# A minibinder against a Bacteroidota pyrophosphokinase

The surface covered by the binder comprised one target helix, a short stretch of strand and the neighbouring loops. The target was 2-amino-4-hydroxy-6-hydroxymethyldihydropteridine pyrophosphokinase from Bacteroidota, and the binder had 82 residues in four helices. All structures were predicted, and every binding outcome was computed from them rather than measured.

Target sequence: MKETDVCILLGSNMGDREGVLQSAIAEIVKHCGTVSIQSSIYETEPWGFQGENDFLNQVIIIKTSLTPTELLHKLLEIEISLGRKRKNSSAYISRNIDLDILYYASMVVQTDVLSIPHPRLHLRRFTLVPLCELLPDFIHPVLQKSHSELLQTLDDSSPVKLFAKSFSI

Starting binder: MPYNFLERLEQLNEEERKIFRKILEEAEEVEDDDEDIDEFIDKNFDDLDFLQSRLSGEEGEDPEYWFYLFFLLFKKIRRWHR

Modelled complex:
């Protein structure tokens, strides 16, 4: 089986945010592939803490034999399985965790359900900061700029704070 | 390879794909809140049921599970534009 390097963004803003990130990584290892490296966890504070919980974000790189569509399907299933239980239902809503594909190798994929590289990753400090931690020199296959260049020129001044260092490889 | 409903979605004909895109547009304004999600599902039940019947491989499975799977997919696609 050919294995492919994939970059995944994890995000959580509800409940035990760090715990659900750890649970999501465990589910990814169980169902999707092996984790090569994890970024530190970063926190983004909304404007003066008005209205929304702070997000925790983390980037991981995995090796997978799943196709992009198979991987998306598995990530959606993991989001559901880790979601909060609805008050009036036995079903879960997976609003505790967001799992987004940022890159699938250096592929460019555009379908009704997949956009790879993620179309907004270069516009978001909460994404570029952990990407720069892991892959500062990686060249975005469409924009033809490194993550360091993208972060340096980014017109997003939202604070991104280190929350917890990863014990990754 | 295990069944993957997303692969079946890529195989929809143009009329069926219009239904998918209509639901995607309806989902654009839905807040990530249980009551708004329930209202979205109720409003679009026939179209969601159609998509489930075309895209589901087997089950068994709780229809509410499939509707939330679709909602999560639409939420990810919506975020491409924000």
């Amino acid at each position: 089986m050919k294995e492919t390097d994939v970059c995944i963004l994890l995000g959580s803003n509800m409940g035990d945010r760090e715990g659900v990130l750890q649970s999501a990584i465990a589910e990814i290892v169980k169902h999707c592939g092996t984790v090569s490296i994890q970024s530190s966890i970063y926190e983004t504070e909304p404007w003066g803490f008005q209205g929304e919980n702070d997000f925790l974000n983390q980037v991981i790189i995995i090796k997978t034999s799943l196709t992009p569509t198979e991987l998306l399907h598995k990530l959606l299933e993991i989001e559901i399985s880790l979601g909060r239980k609805r008050k009036n239902s036995s079903a879960y809503i997976s609003r505790n965790i967001d799992l987004d594909i940022l890159y699938y190798a250096s592929m460019v994929v555009q379908t009704d359900v997949l956009s790879i590289p993620h179309p907004r990753l270069h516009l978001r400090r909460f994404t570029l900061v952990p990407l720069c931690e892991l892959l500062p020199d990686f060249i975005h296959p469409v924009l033809q700029k490194s993550h360091s260049e993208l972060l340096q020129t980014l017109d997003d001044s939202s604070p991104v704070k280190l929350f917890a260092k990863s014990f990754s490889i | 390879m295990p069944y993957n409903f997303l692969e079946r979605l890529e195989q929809l004909n143009e009329e069926e794909r219009k239904i998918f895109r209509k639901i995607l547009e309806e989902a654009e304004e839905v807040e990530d809140d249980d009551e708004d999600i329930d209202e979205f599902i109720d409003k679009n039940f026939d179209d969601l049921d159609f998509l489930q019947s075309r895209l589901s491989g087997e089950e068994g499975e709780d229809p509410e599970y499939w509707f939330y799977l679709f909602f999560l997919l639409f939420k990810k696609i919506r975020r491409w534009h924000r």

Initially, binder helix 1 lay against target T69, L72, H73, T111 and V113, while helix 2 reached target D112. Helix 4 covered target L76 and I80 and formed salt bridges with E79, D98 and D100. Each trial changed the best design so far.

## Helices 1 and 4 along the target helix

Trial 1. With L6→P and L55→I, predicted association was favored over the starting design, and both changes were kept. P6 packed against target T69, L72 and H73, as leucine had, and proline is often tolerated near a helix start. Position 55, in helix 3, had no steady target contact. Elsewhere, binder E7 no longer sat near target E70, possibly easing repulsion, though neither change could be credited alone.

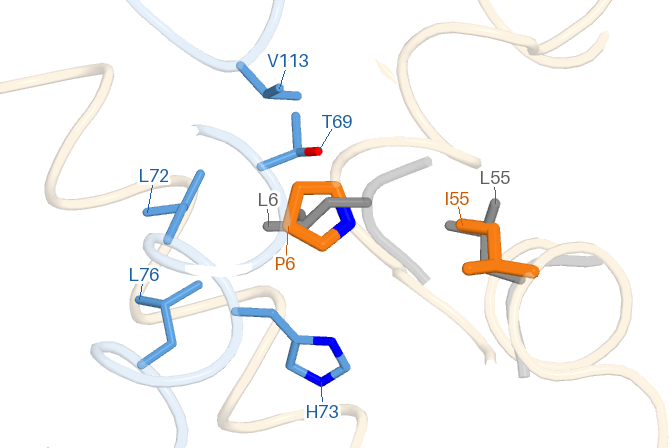
L6→P and L55→I near target T69, L72 and H73, with old side chains gray, new ones orange and target residues blue. Dashes in these pictures mark polar contacts in a single prediction; the description keeps to bonds found in a majority of the models.

Trial 2. The pair W80→Y and H81→L was predicted to underperform the best design so far by a wide margin. No reliable pose emerged. Near the end of helix 4, W80 had rested on target V113, L114, S115 and P119, while H81 only grazed R120. This trial could not separate their effects.

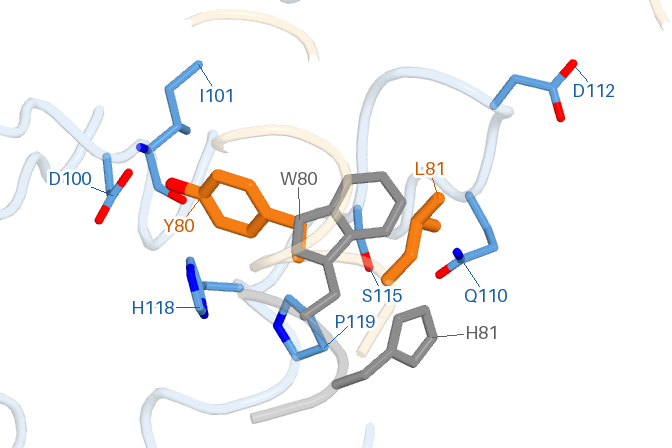
W80→Y and H81→L, overlaid on the earlier pose, near target S115, H118 and P119.

Trial 3. When Y65→E went into the binder, predicted affinity fell sharply, and the binder could not be placed with confidence. Y65, in helix 4, had packed on target I80. Glutamate probably made a poor substitute for an aromatic ring against that hydrophobic side chain.

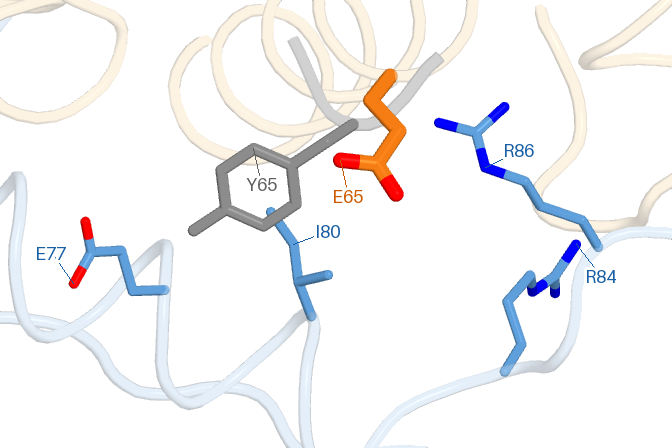
Y65→E near target E77, I80, R84 and R86.

Trial 4. The computed effect of E7→I with Y65→N was strongly detrimental, again leaving the pose uncertain. E7, in helix 1, had lain against target T69. Its part was unresolved, but the result with neutral asparagine was consistent with position 65 needing its ring to cover target I80.

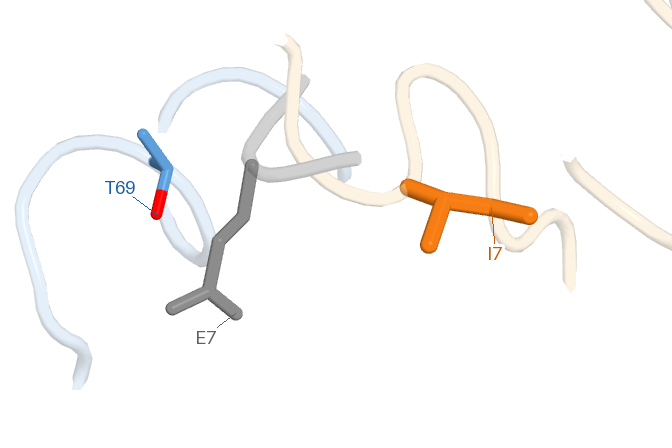
E7→I, overlaid on the earlier pose, beside target T69.

## The T111–V113 loop and the I80 patch

Trial 5. With E10→K, R21→K and K75→E, predicted association was strongly disfavored, and no dependable pose was found. E10, in helix 1, had hydrogen-bonded to target T111 and packed on T111 and V113; lysine cannot accept such a bond. R21 had only brushed target D112. K75 had lain against the like-charged target R95, so glutamate looked suitable there, but any benefit was hidden.

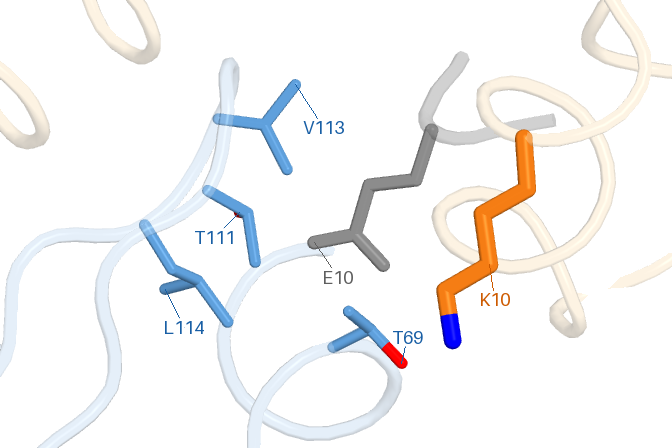
E10→K, overlaid on the earlier pose, near target T111 and V113.

Trial 6. E10→A with Y68→E was predicted to fall far short of the best design so far. Alanine lost the steady contacts with target T111 and V113. E68, in helix 4, still touched target I80 and added packing and backbone hydrogen bonds with Y92 and I93. Those additions apparently could not offset losing the glutamate at 10, the ring at 68, or both.

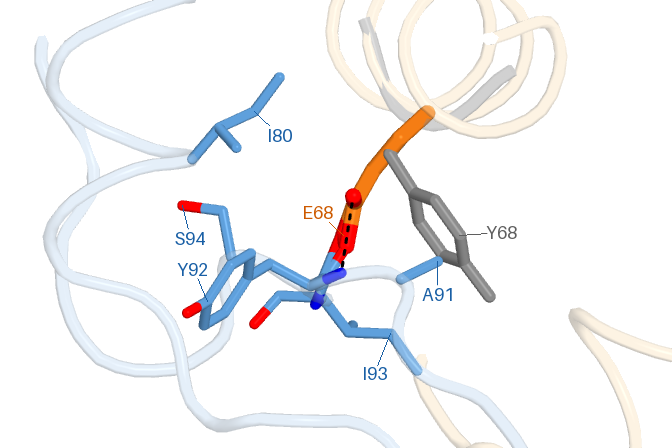
Y68→E near target I80, Y92 and I93.

Trial 7. With D34→E, E64→D, L69→A and R82→L introduced, predicted affinity fell. L69, in helix 4, had covered target L76, E77 and I80, whereas alanine scarcely reached I80. That lost packing was a plausible cause, though not isolated. Position 34 touched the target only lightly before and after, D64 gained contact with target A91, and L82 kept the backbone hydrogen bond to target R120.

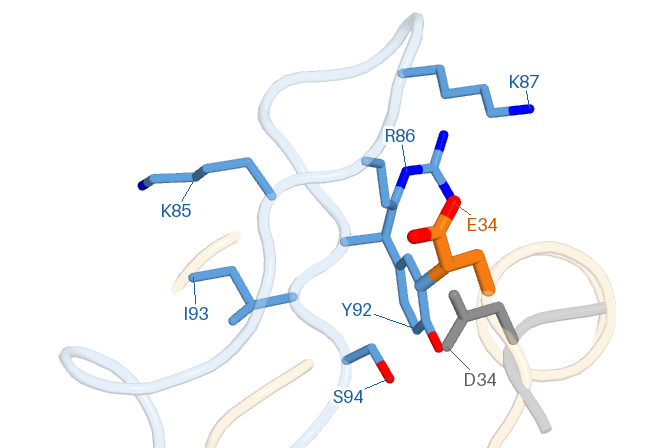
D34→E near target R86, K87 and I93.

Trial 8. The modelled effect of L9→K with R17→F was severely detrimental, and the binder's position became uncertain. L9, in helix 1, had packed on target V113, and R17, in helix 2, had formed a salt bridge with target D112. Putting charge against valine or removing it beside aspartate could each have been responsible.

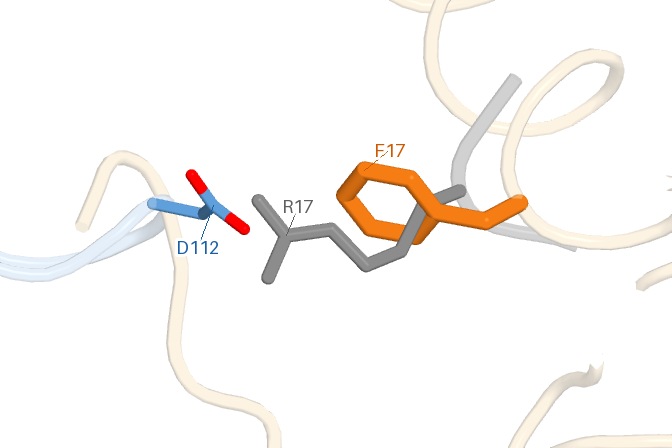
R17→F, overlaid on the earlier pose, beside target D112.

Trial 9. For the binder carrying E10→K alone, predicted association was heavily disfavored, with no trustworthy pose. This change was therefore enough to account for trial 5. Taken with the alanine variant, it suggested that glutamate's hydrogen bond and fit against target T111 mattered.

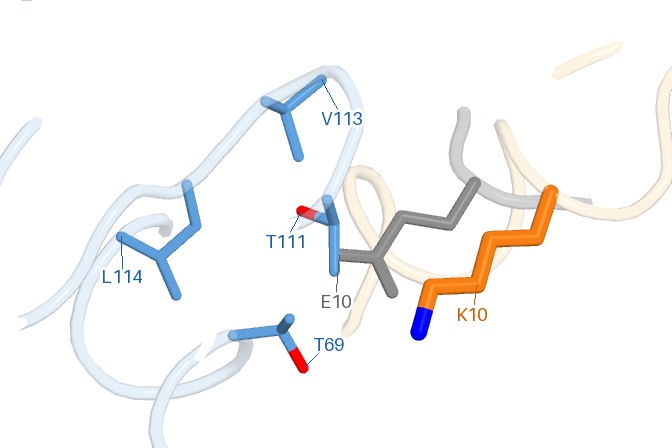
E10→K near target T69, T111, V113 and L114.

## Target residues D112 to P119

Trial 10. W80→Y alone was predicted to outperform the best design so far and was kept. Tyrosine gave up contact with target V113, retained L114, S115 and P119, and added H118 and a hydrogen bond to the S115 backbone. The smaller, hydroxyl-bearing ring seemed to suit this loop. That pointed to H81→L, alone or in combination, as the problem in trial 2.

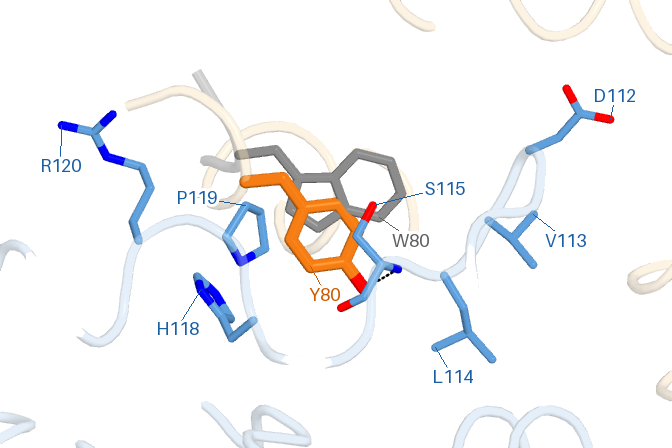
W80→Y near target L114, S115, H118 and P119.

Trial 11. When N13→P, R17→K, R21→Y and Q52→R went in, predicted affinity rose, and all four were carried forward. K17 preserved the salt bridge with target D112, while Y21 replaced a second bridge with a hydrogen bond and packing on that residue. Positions 13 and 52 had no steady target contact, and binder Y3 and F5 gained contacts with target H73. No single change could be credited.

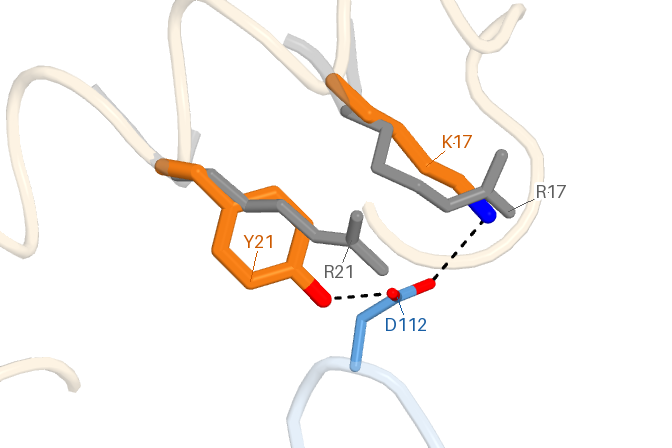
R17→K and R21→Y beside target D112.

## The rim and the hydrophobic centre

Trial 12. The computed effect of N4→V, F5→N and D34→S was strongly unfavorable, and no convincing pose remained. N4 had hydrogen-bonded to target T69, F5 had packed on target H73 and L76, and D34 had paired with target R84. The changes removed a polar side chain, a ring and a charge, and any of those losses might have mattered.

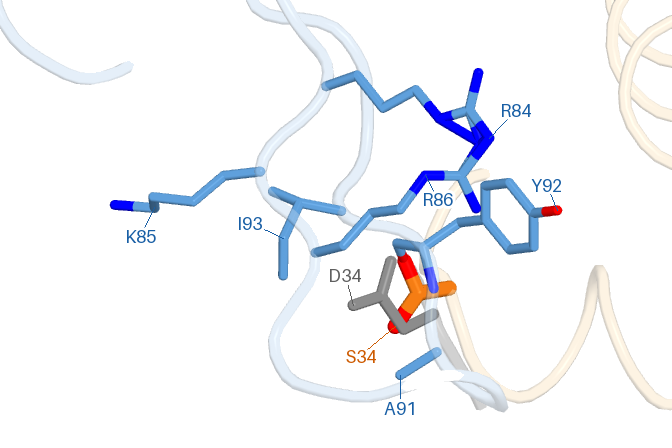
D34→S near target R84, K85 and R86.

Trial 13. With L73→I, predicted association was strongly disfavored relative to the best design so far. Both side chains, in helix 4, packed on target L76 and V113, so local contacts did not explain the drop. Binder D32 and D34 lost their salt bridges to target R84, perhaps because the beta-branched isoleucine shifted how the binder sat.

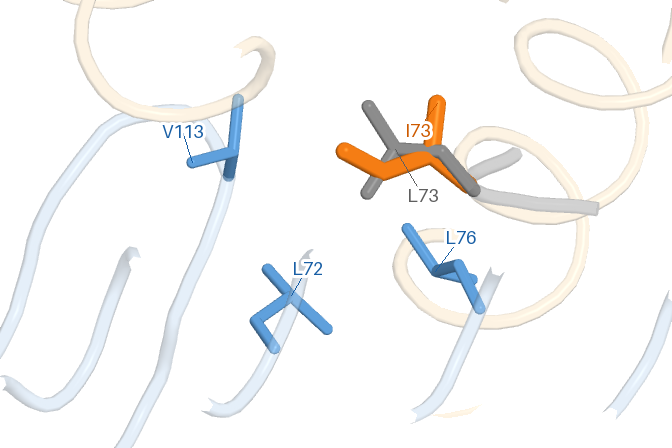
L73→I near target L72, L76 and V113.

Trial 14. The set Y21→F, Y65→D and H81→L was predicted to underperform substantially and yielded no reliable pose. Phenylalanine lacked the hydroxyl for bonding to target D112, and aspartate removed the ring from target I80. H81 had only grazed target R120, but its replacement had already come under suspicion. All three changes were plausible causes.

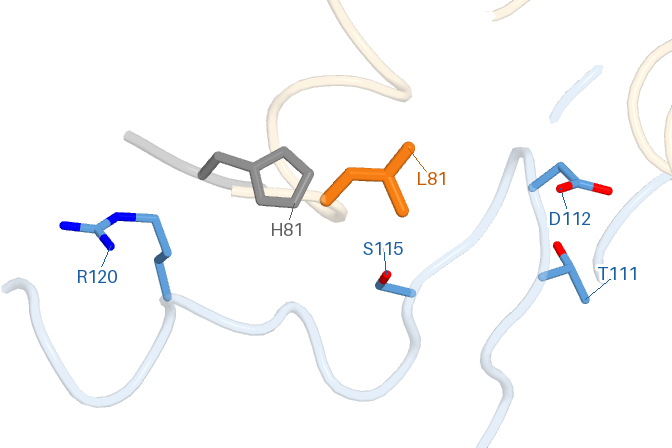
H81→L, overlaid on the earlier pose, near target S115 and R120.

## Positions behind the interface

Trial 15. With I41→F, W66→F and F70→L in the binder, predicted affinity rose, and all three were kept. These positions in helices 3 and 4 made no steady target contact before or after, so repacking within the binder was a possible explanation. Binder M1 and L69 gained packing on target E70 and E77, respectively, while salt bridges from binder D32 to target R84 and binder K75 to target D98 disappeared.

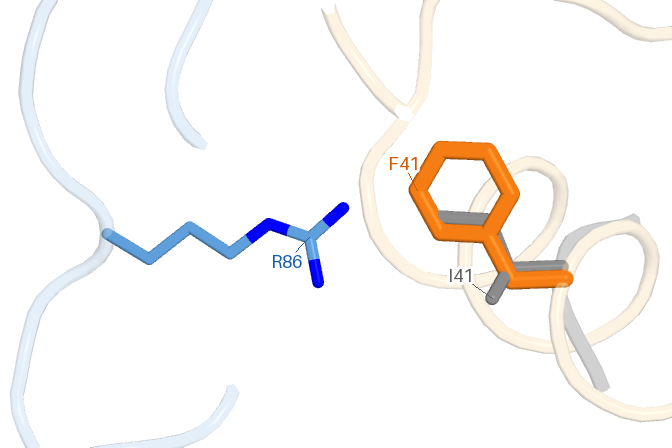
I41→F with target R86.

Trial 16. The computed effect of E29→D was roughly neutral, and it was not kept. This loop position retained its charge and had no steady target contact in either form.

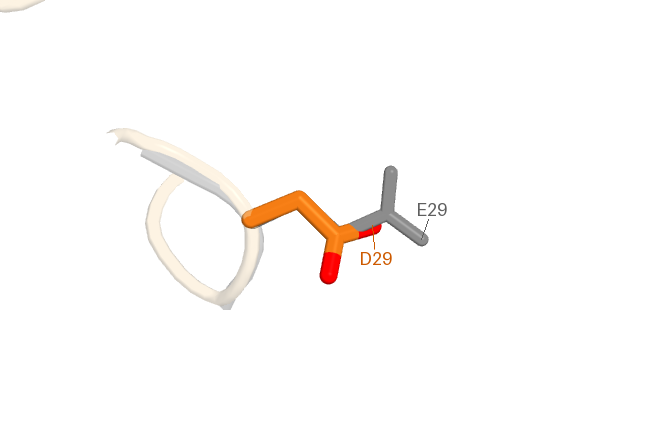
E29→D, with no target residue close enough to draw.

## What the target wants

The overall best design came from trial 15 and carried L6→P, N13→P, R17→K, R21→Y, I41→F, Q52→R, L55→I, W66→F, F70→L and W80→Y. It was predicted to bind far better than the start, with a confidently modelled interface.

Final binder: MPYNFPERLEQLPEEEKKIFYKILEEAEEVEDDDEDIDEFFDKNFDDLDFLRSRISGEEGEDPEYFFYLLFLLFKKIRRYHR

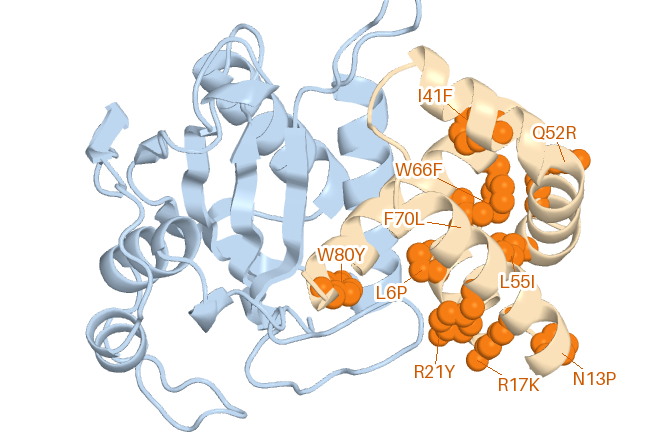
The final complex, with the target pale blue, the binder pale orange and side chains differing from the start as orange spheres.

The predictions favored hydrophobic cover over target L72, L76, I80 and V113, supplied by binder F5, P6, L9, Y65, Y68, L69 and L73. Single changes supported tyrosine over glutamate at 65, leucine over isoleucine at 73, glutamate over lysine at 10 facing target T111, and tyrosine over tryptophan at 80 against target S115–P119.

The favored designs also met target D112 with a cation at binder position 17 and, latterly, a tyrosine at 21. Binder K76 and R79 paired with target E79, D98 and D100 but were never varied.

The predictions argued against small polar or acidic residues at binder position 65 and against losing E10. More tentatively, because these changes came in groups, they disfavored shrinking L69, placing charge at 9, removing it at 17 and putting leucine at 81.